Engineer: What surface of the target does the binder cover?

Analyst: Mostly a face of beta strands on a thioesterase family protein from Sphingomonadales. The structures and binding changes we discuss all come from computation, not measurement.

Engineer: The target sequence is MTLPDTPEAMRAHIEREGVAASPFTSFLGLEVVRCWQGTCELALTVRPDLTQSHGTLHSGVLSSLADIVCGFAAVSQCGAVVTANVTTHMLGPARVGDRVYANATVKRAGKRQVVVTADFHASNGAEERLIVTASATLVRIG

The starting helical minibinder is MTLLEGAKMLLEEAREYKAAGDKELQGFVRRKGKMLANDVAQDEPDNQEAKAILRQIQAIFSEDPAFAAFIDRALN

Backbone model:
Amino acid sequence: MTLPDTPEAMRAHIEREGVAASPFTSFLGLEVVRCWQGTCELALTVRPDLTQSHGTLHSGVLSSLADIVCGFAAVSQCGAVVTANVTTHMLGPARVGDRVYANATVKRAGKRQVVVTADFHASNGAEERLIVTASATLVRIG
Amino acid sequence: MTLLEGAKMLLEEAREYKAAGDKELQGFVRRKGKMLANDVAQDEPDNQEAKAILRQIQAIFSEDPAFAAFIDRALN
């Protein structure tokens, strides 16, 4: 299968195959802002059912988002991949009502391995704050 | 994709999304622009062509003083 050859077709492909086809990813309520040629941005509005104690977005959700956004960035340039490693650094909180933007970029696309980095920002409408830095290694399957 | 190629592509997106009035994608451009400015500052601090393109993106979003300040600080 060839990769979609326009930004719009790639976004639609990711929405259908990456979000809608996955019950877990659909549950998170992710929105695909942009996904094209090794860059992906996803958005998530923090709901109460995604929070941990003290009302902040669960770090497990942030870790899952790091896996998802890096995977989508890799797919958009390289096609099918599976995650080998994800590392996240939690730098600050996001609270109910904040909008979290996860932005990933492929740093290296080798023959078998793809390295991706991501930054997450949380917005309360007035400010955007860096809350996560992440990296992933993915393996091509095809 | 090199940092310069990434900057050129982002400038075209900035022009397109600004002209279209697409606020969501304008937000994407600004967030990506901040990441790209940091990458240039860290990895290619002498890449004046990439910096110049980032300055053009900064100018397109001149109504966002926080973005402008970030770009100034990163490329200083």
């Amino acid at each position: 299968m060839t990769l979609p050859d326009t930004p719009e077709a790639m976004r639609a492909h990711i929405e259908r195959e990456g979000v809608a086809a996955s019950p877990f990813t659909s549950f998170l309520g992710l929105e695909v802002v942009r996904c094209w040629q090794g860059t992906c941005e996803l958005a998530l509005t923090v709901r109460p059912d995604l929070t941990q104690s003290h009302g902040t977005l669960h770090s497990g959700v942030l870790s899952s988002l790091a896996d998802i956004v890096c995977g989508f960035a890799a797919v958009s340039q390289c096609g099918a991949v599976v995650t080998a490693n994800v590392t996240t650094h939690m730098l600050g909180p996001a609270r109910v009502g904040d909008r979290v933007y996860a932005n990933a970029t492929v740093k290296r696309a080798g023959k078998r391995q793809v390295v991706v980095t991501a930054d997450f920002h949380a917005s309360n409408g007035a400010e955007e704050r860096l809350i996560v830095t992440a990296s992933a290694t993915l393996v091509r399957i095809g | 994709m090199t940092l310069l190629e990434g900057a050129k592509m982002l400038l075209e997106e900035a022009r397109e999304y600004k002209a279209a009035g697409d606020k969501e994608l304008q937000g994407f451009v600004r967030r990506k622009g901040k990441m790209l400015a940091n990458d240039v500052a860290q990895d290619e601090p002498d890449n004046q062509e990439a910096k110049a393109i980032l300055r053009q993106i900064q100018a397109i979003f001149s109504e966002d003083p926080a973005f402008a300040a970030f770009i100034d600080r990163a490329l200083n």

What is the expected effect of glutamate in place of the binder's Asp43, with threonine in place of Ile53?

Analyst: Expected to enhance binding. Asp43, in helix 2, has no lasting contact, while the longer glutamate reaches a salt bridge with target Lys107. Position 53, in helix 3, makes none either way, so the bridge is the likelier cause. Both mutations enter the working design.

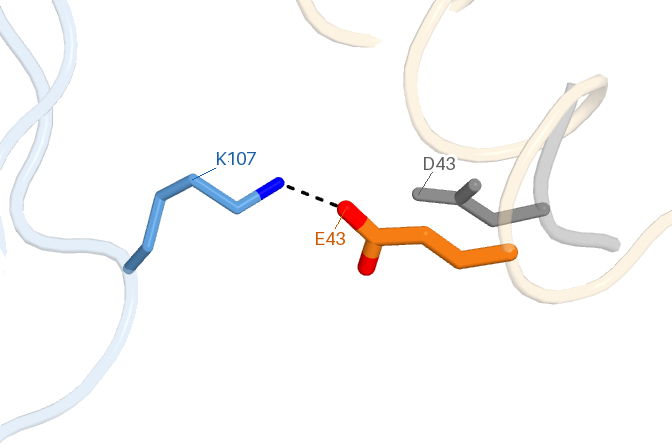
Glutamate in place of Asp43 near target Lys107, with old side chains gray, new ones orange and target residues blue. Each close-up shows one of several predicted models, with close polar atoms joined by dashes; the description keeps to bonds found in a majority of the models.

Engineer: What are asparagine in place of Gly6, valine in place of Lys32, glutamate in place of Gln42 and serine in place of Thr53 likely to do?

Analyst: Likely next to nothing, as modelled. Val32 still rests against target Thr39 but loses lysine's hydrogen bond, Asn6 grazes target Gln37, and the others make no lasting contact. The working design stands.

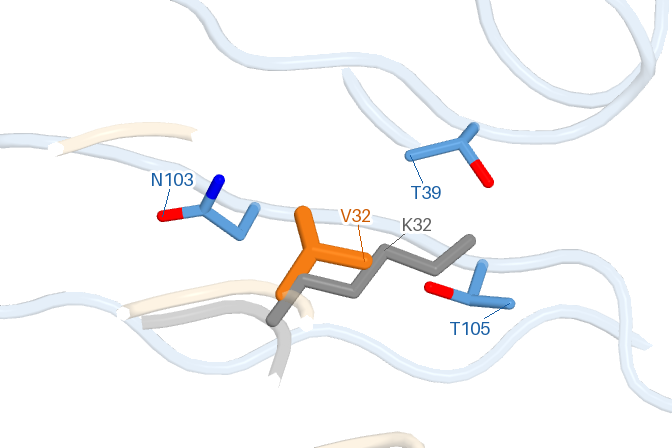
Valine in place of Lys32, with target Thr39, Asn103 and Thr105.

Engineer: Which way does binding move with leucine in place of Glu13, phenylalanine in place of Leu25, leucine in place of Phe28 and alanine in place of Arg31?

Analyst: Sharply downward in the prediction, with no reliable placement of the binder. Originally, Glu13 pairs with target Arg34, Leu25 and Phe28 lie against that same arginine, and Arg31 bridges target Glu41 and Glu128. This mutant can't separate the effects.

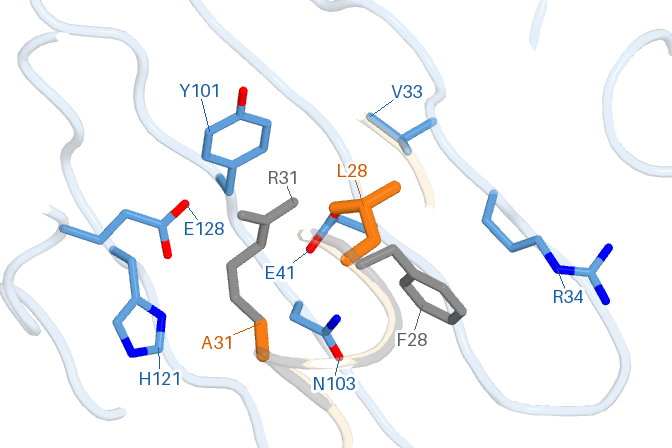
Leucine in place of Phe28 and alanine in place of Arg31, overlaid on the earlier pose near target Arg34, Glu41 and Glu128.

Engineer: Is glutamine in place of Lys32 predicted to strengthen or weaken binding?

Analyst: Predicted to strengthen it. This helix 2 position stays against target Thr39, while its hydrogen bond shifts from there to target Thr105. A neutral polar side chain may suit these uncharged neighbors better. The working design takes Gln32.

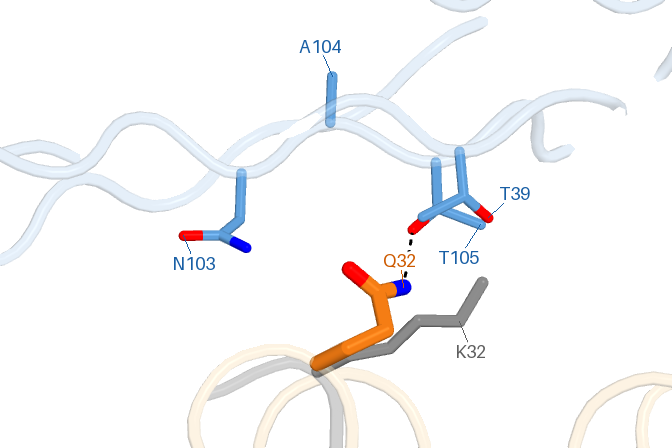
Glutamine in place of Lys32, with target Thr39, Asn103 and Thr105.

Engineer: How would glutamine in place of Lys34 change the interaction?

Analyst: It would weaken it, as modelled. Lysine just brushes target Glu128, and glutamine brushes target His121 instead. Losing a positive charge near that glutamate may be the cost, so Lys34 stays.

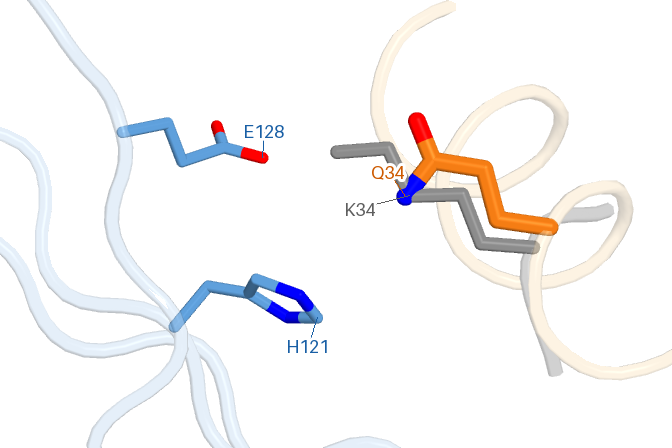
Glutamine in place of Lys34, with target His121 and Glu128.

Engineer: What do you expect from isoleucine in place of Leu25, glycine in place of Arg31, threonine in place of Asp39 and arginine in place of Glu43?

Analyst: Greatly diminished binding is expected, and the pose becomes uncertain. The mutant removes Arg31's salt bridges and the acids that pair with target Lys107. Glycine may also loosen helix 2.

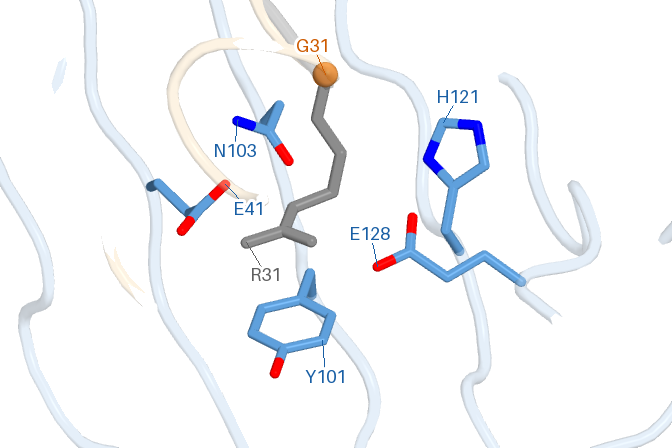
Glycine in place of Arg31, overlaid on the earlier pose near target Glu41, Tyr101 and Glu128.

Engineer: What's likely with proline in place of Glu24, isoleucine in place of Met35, glycine in place of Asp39 and asparagine in place of Glu43?

Analyst: Binding is predicted to be much weaker, without a dependable pose. Gone are Glu24's pairing with target Arg99 and the acids facing target Lys107. Isoleucine changes the shape offered to target Asn103, Ala118 and Asp119, and proline and glycine generally disfavor helices. Any of these could contribute.

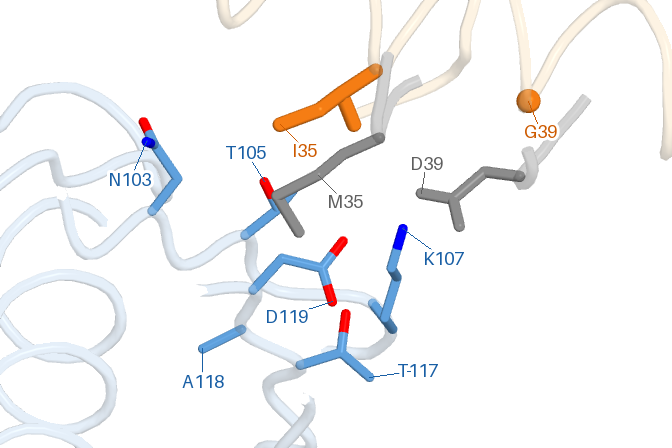
Isoleucine in place of Met35 and glycine in place of Asp39, with target Asn103, Lys107 and Asp119.

Engineer: Which direction does binding move with just leucine in place of Arg31?

Analyst: Steeply downward by prediction, with no convincing pose. Arginine lies against target Tyr101 while pairing with target Glu41 and Glu128. Leucine offers bulk without charge or reach, which apparently doesn't suit this acidic patch.

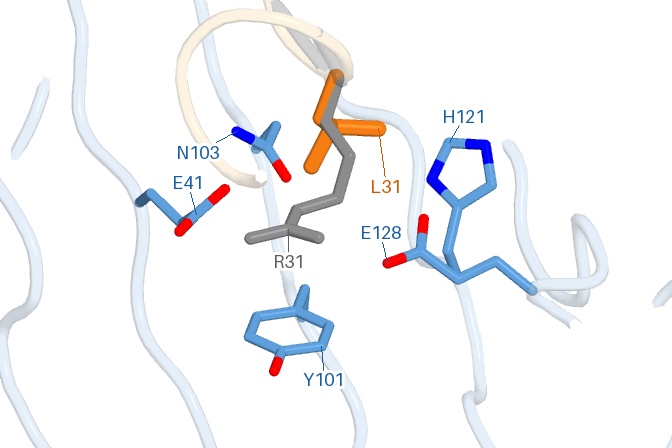
Leucine in place of Arg31, overlaid on the earlier pose near target Glu41, Tyr101 and Glu128.

Engineer: Are tyrosine in place of Phe28 and methionine in place of Arg31 predicted to strengthen or weaken binding?

Analyst: Predicted to weaken it greatly, again leaving placement uncertain. Methionine is long and flexible but cannot form arginine's salt bridges. The hydroxyl added to the ring beside target Arg34 and Glu41 may matter too.

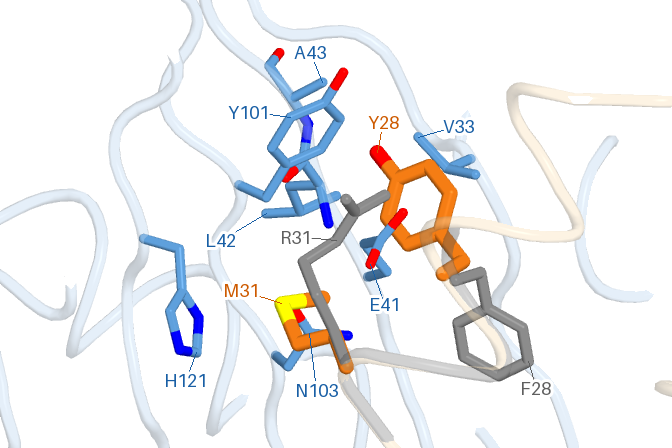
Tyrosine in place of Phe28 and methionine in place of Arg31, overlaid on the earlier pose near target Glu41 and Tyr101.

Engineer: How would leucine in place of Phe28 alone change things?

Analyst: It would weaken predicted binding considerably. Leucine still touches target Arg34 and Glu41 and adds target Val33, so the contacts don't explain the drop. Perhaps a flat ring covers this surface better. The working design keeps Phe28.

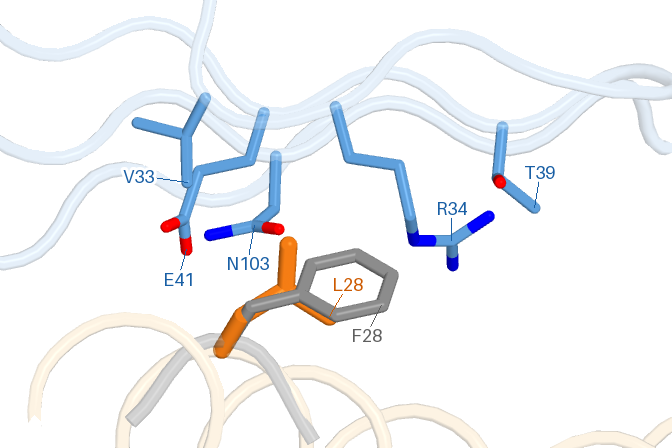
Leucine in place of Phe28, with target Val33, Arg34 and Glu41.

Engineer: What is the expected effect of arginine in place of Gly6, serine in place of Gln32, leucine in place of Met35 and tyrosine in place of Asp39?

Analyst: Expected to enhance binding greatly. Where glycine has no lasting contact, Arg6 reaches from helix 1 to hydrogen-bond with target Gln77 and the backbone of target Gln37 and Val106. Ser32 bonds to target Asn103 instead of Thr105. Leu35 leaves target Asn103 for Thr105 and Thr117, keeping Ala118 and Asp119. Tyr39 trades the salt bridge with target Lys107 for packing against it and a hydrogen bond to target Arg108. The credit belongs to the set, which joins the working design.

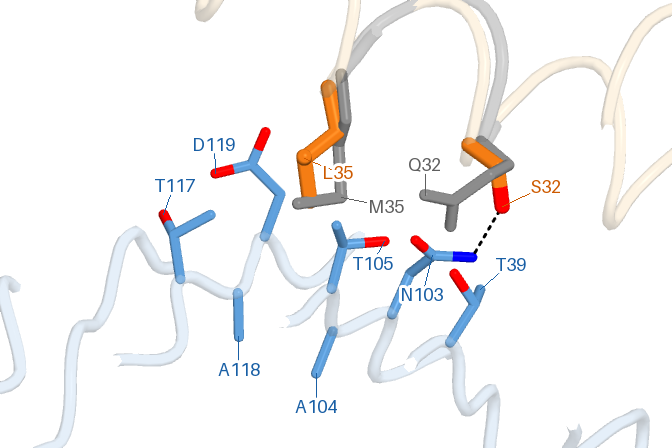
Serine in place of Gln32 and leucine in place of Met35, with target Asn103, Thr105, Thr117 and Asp119.

Engineer: What are serine in place of Arg6 and tyrosine in place of Phe28 likely to do?

Analyst: They likely diminish binding severely, according to the prediction. Serine loses all of Arg6's contacts, and the binder's Lys34 loses a salt bridge to target Glu128. Tyr28 keeps phenylalanine's neighbors, which points toward position 6 without clearing the tyrosine.

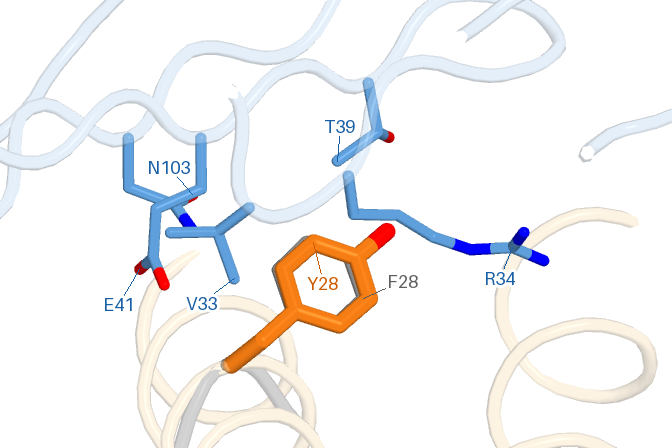
Tyrosine in place of Phe28, with target Arg34, Thr39 and Glu41.

Engineer: Which way does binding move with lysine in place of Ser32?

Analyst: Far downward, as computed, even though lysine adds hydrogen bonds to target Thr39 and Thr105. Elsewhere, Arg6 loses its packing against target Val106, Glu24 its bridge to target Arg99, and Arg31 its contact with target His121. The larger side chain may shift how the binder sits. Ser32 stays.

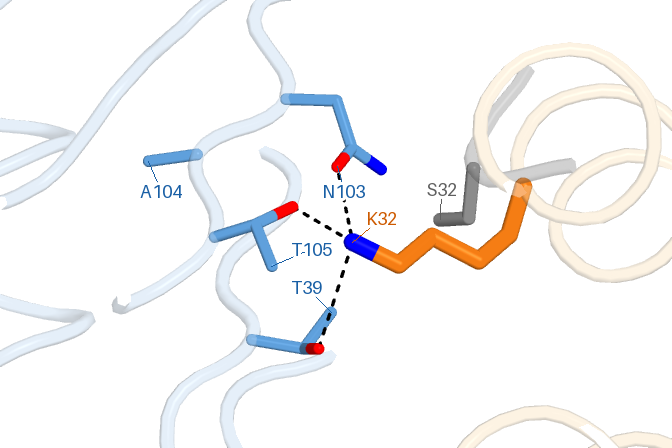
Lysine in place of Ser32, with target Thr39, Asn103 and Thr105.

Engineer: Do alanine in place of Glu13, aspartate in place of Arg31, phenylalanine in place of Leu36 and arginine in place of Tyr39 strengthen or weaken binding?

Analyst: They're predicted to weaken it greatly, and no trustworthy pose emerges. Repulsion is plausible: Asp31 would face the target's glutamates, and Arg39 its Lys107 and Arg108. Ala13 cannot pair with target Arg34, and Phe36 adds bulk where leucine only skims target Thr105.

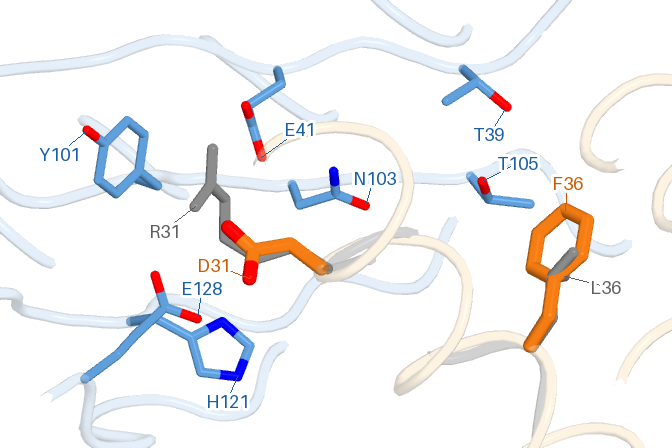
Aspartate in place of Arg31 and phenylalanine in place of Leu36, overlaid on the earlier pose near target Glu41, Thr105 and Glu128.

Engineer: How would glutamate in place of Tyr39 change the interaction?

Analyst: It would weaken the modelled binding substantially. Glutamate forms a salt bridge with target Lys107, but tyrosine's packing and its bond to target Arg108 disappear. So do Arg6's hydrogen bonds to target Gln37, Gln77 and Val106.

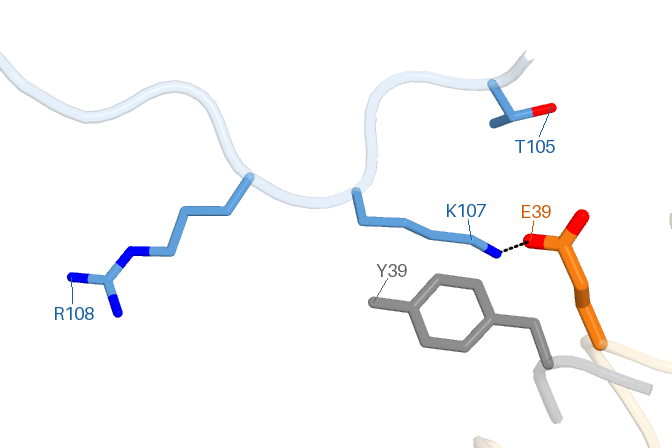
Glutamate in place of Tyr39, with target Thr105, Lys107 and Arg108.

Engineer: And what is the expected effect of aspartate in place of Tyr39?

Analyst: Expected to diminish binding, though less than glutamate. It also bridges target Lys107, and Arg6 gains a bond to target Thr39, but Arg6 and Leu35 lose packing against target Val106 and Ala118, respectively. Charge pairing seems a poor substitute for tyrosine, which stays.

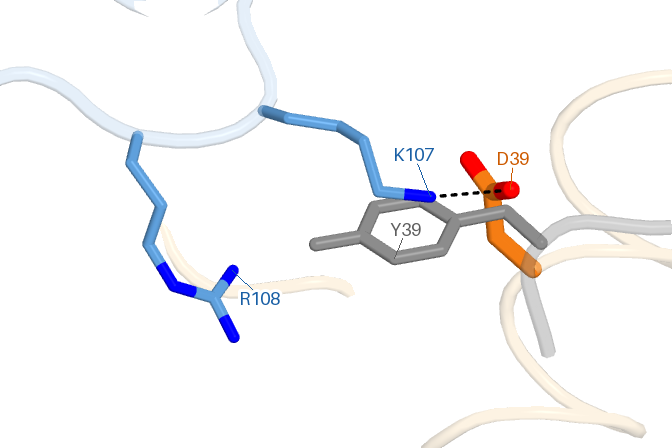
Aspartate in place of Tyr39, with target Lys107 and Arg108.

Engineer: Which design comes out best overall?

Analyst: The one carrying Arg6, Ser32, Leu35, Tyr39, Glu43 and Thr53. It has a confidently modelled interface and is predicted to bind far better than the start. Its sequence is MTLLERAKMLLEEAREYKAAGDKELQGFVRRSGKLLANYVAQEEPDNQEAKATLRQIQAIFSEDPAFAAFIDRALN

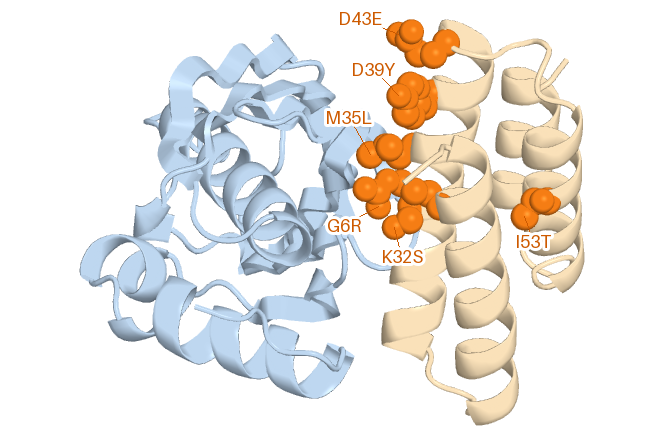
The final complex, with the target pale blue, the binder pale orange and side chains that differ from the start as orange spheres.

Engineer: So what does this target want from a binder?

Analyst: The predictions favor a second helix presenting phenylalanine at 28 against target Arg34 and Glu41, arginine at 31 for target Glu41 and Glu128, lysine at 34 near that same Glu128, a small polar residue at 32, and tyrosine at 39 for target Lys107 and Arg108. Arg6, Leu35 and Glu43 belong to the favored combination, though none is tested alone. The predictions disfavor removing Arg31's charge, leucine at 28, lysine at 32 and acids in place of Tyr39, even where the replacement makes new contacts.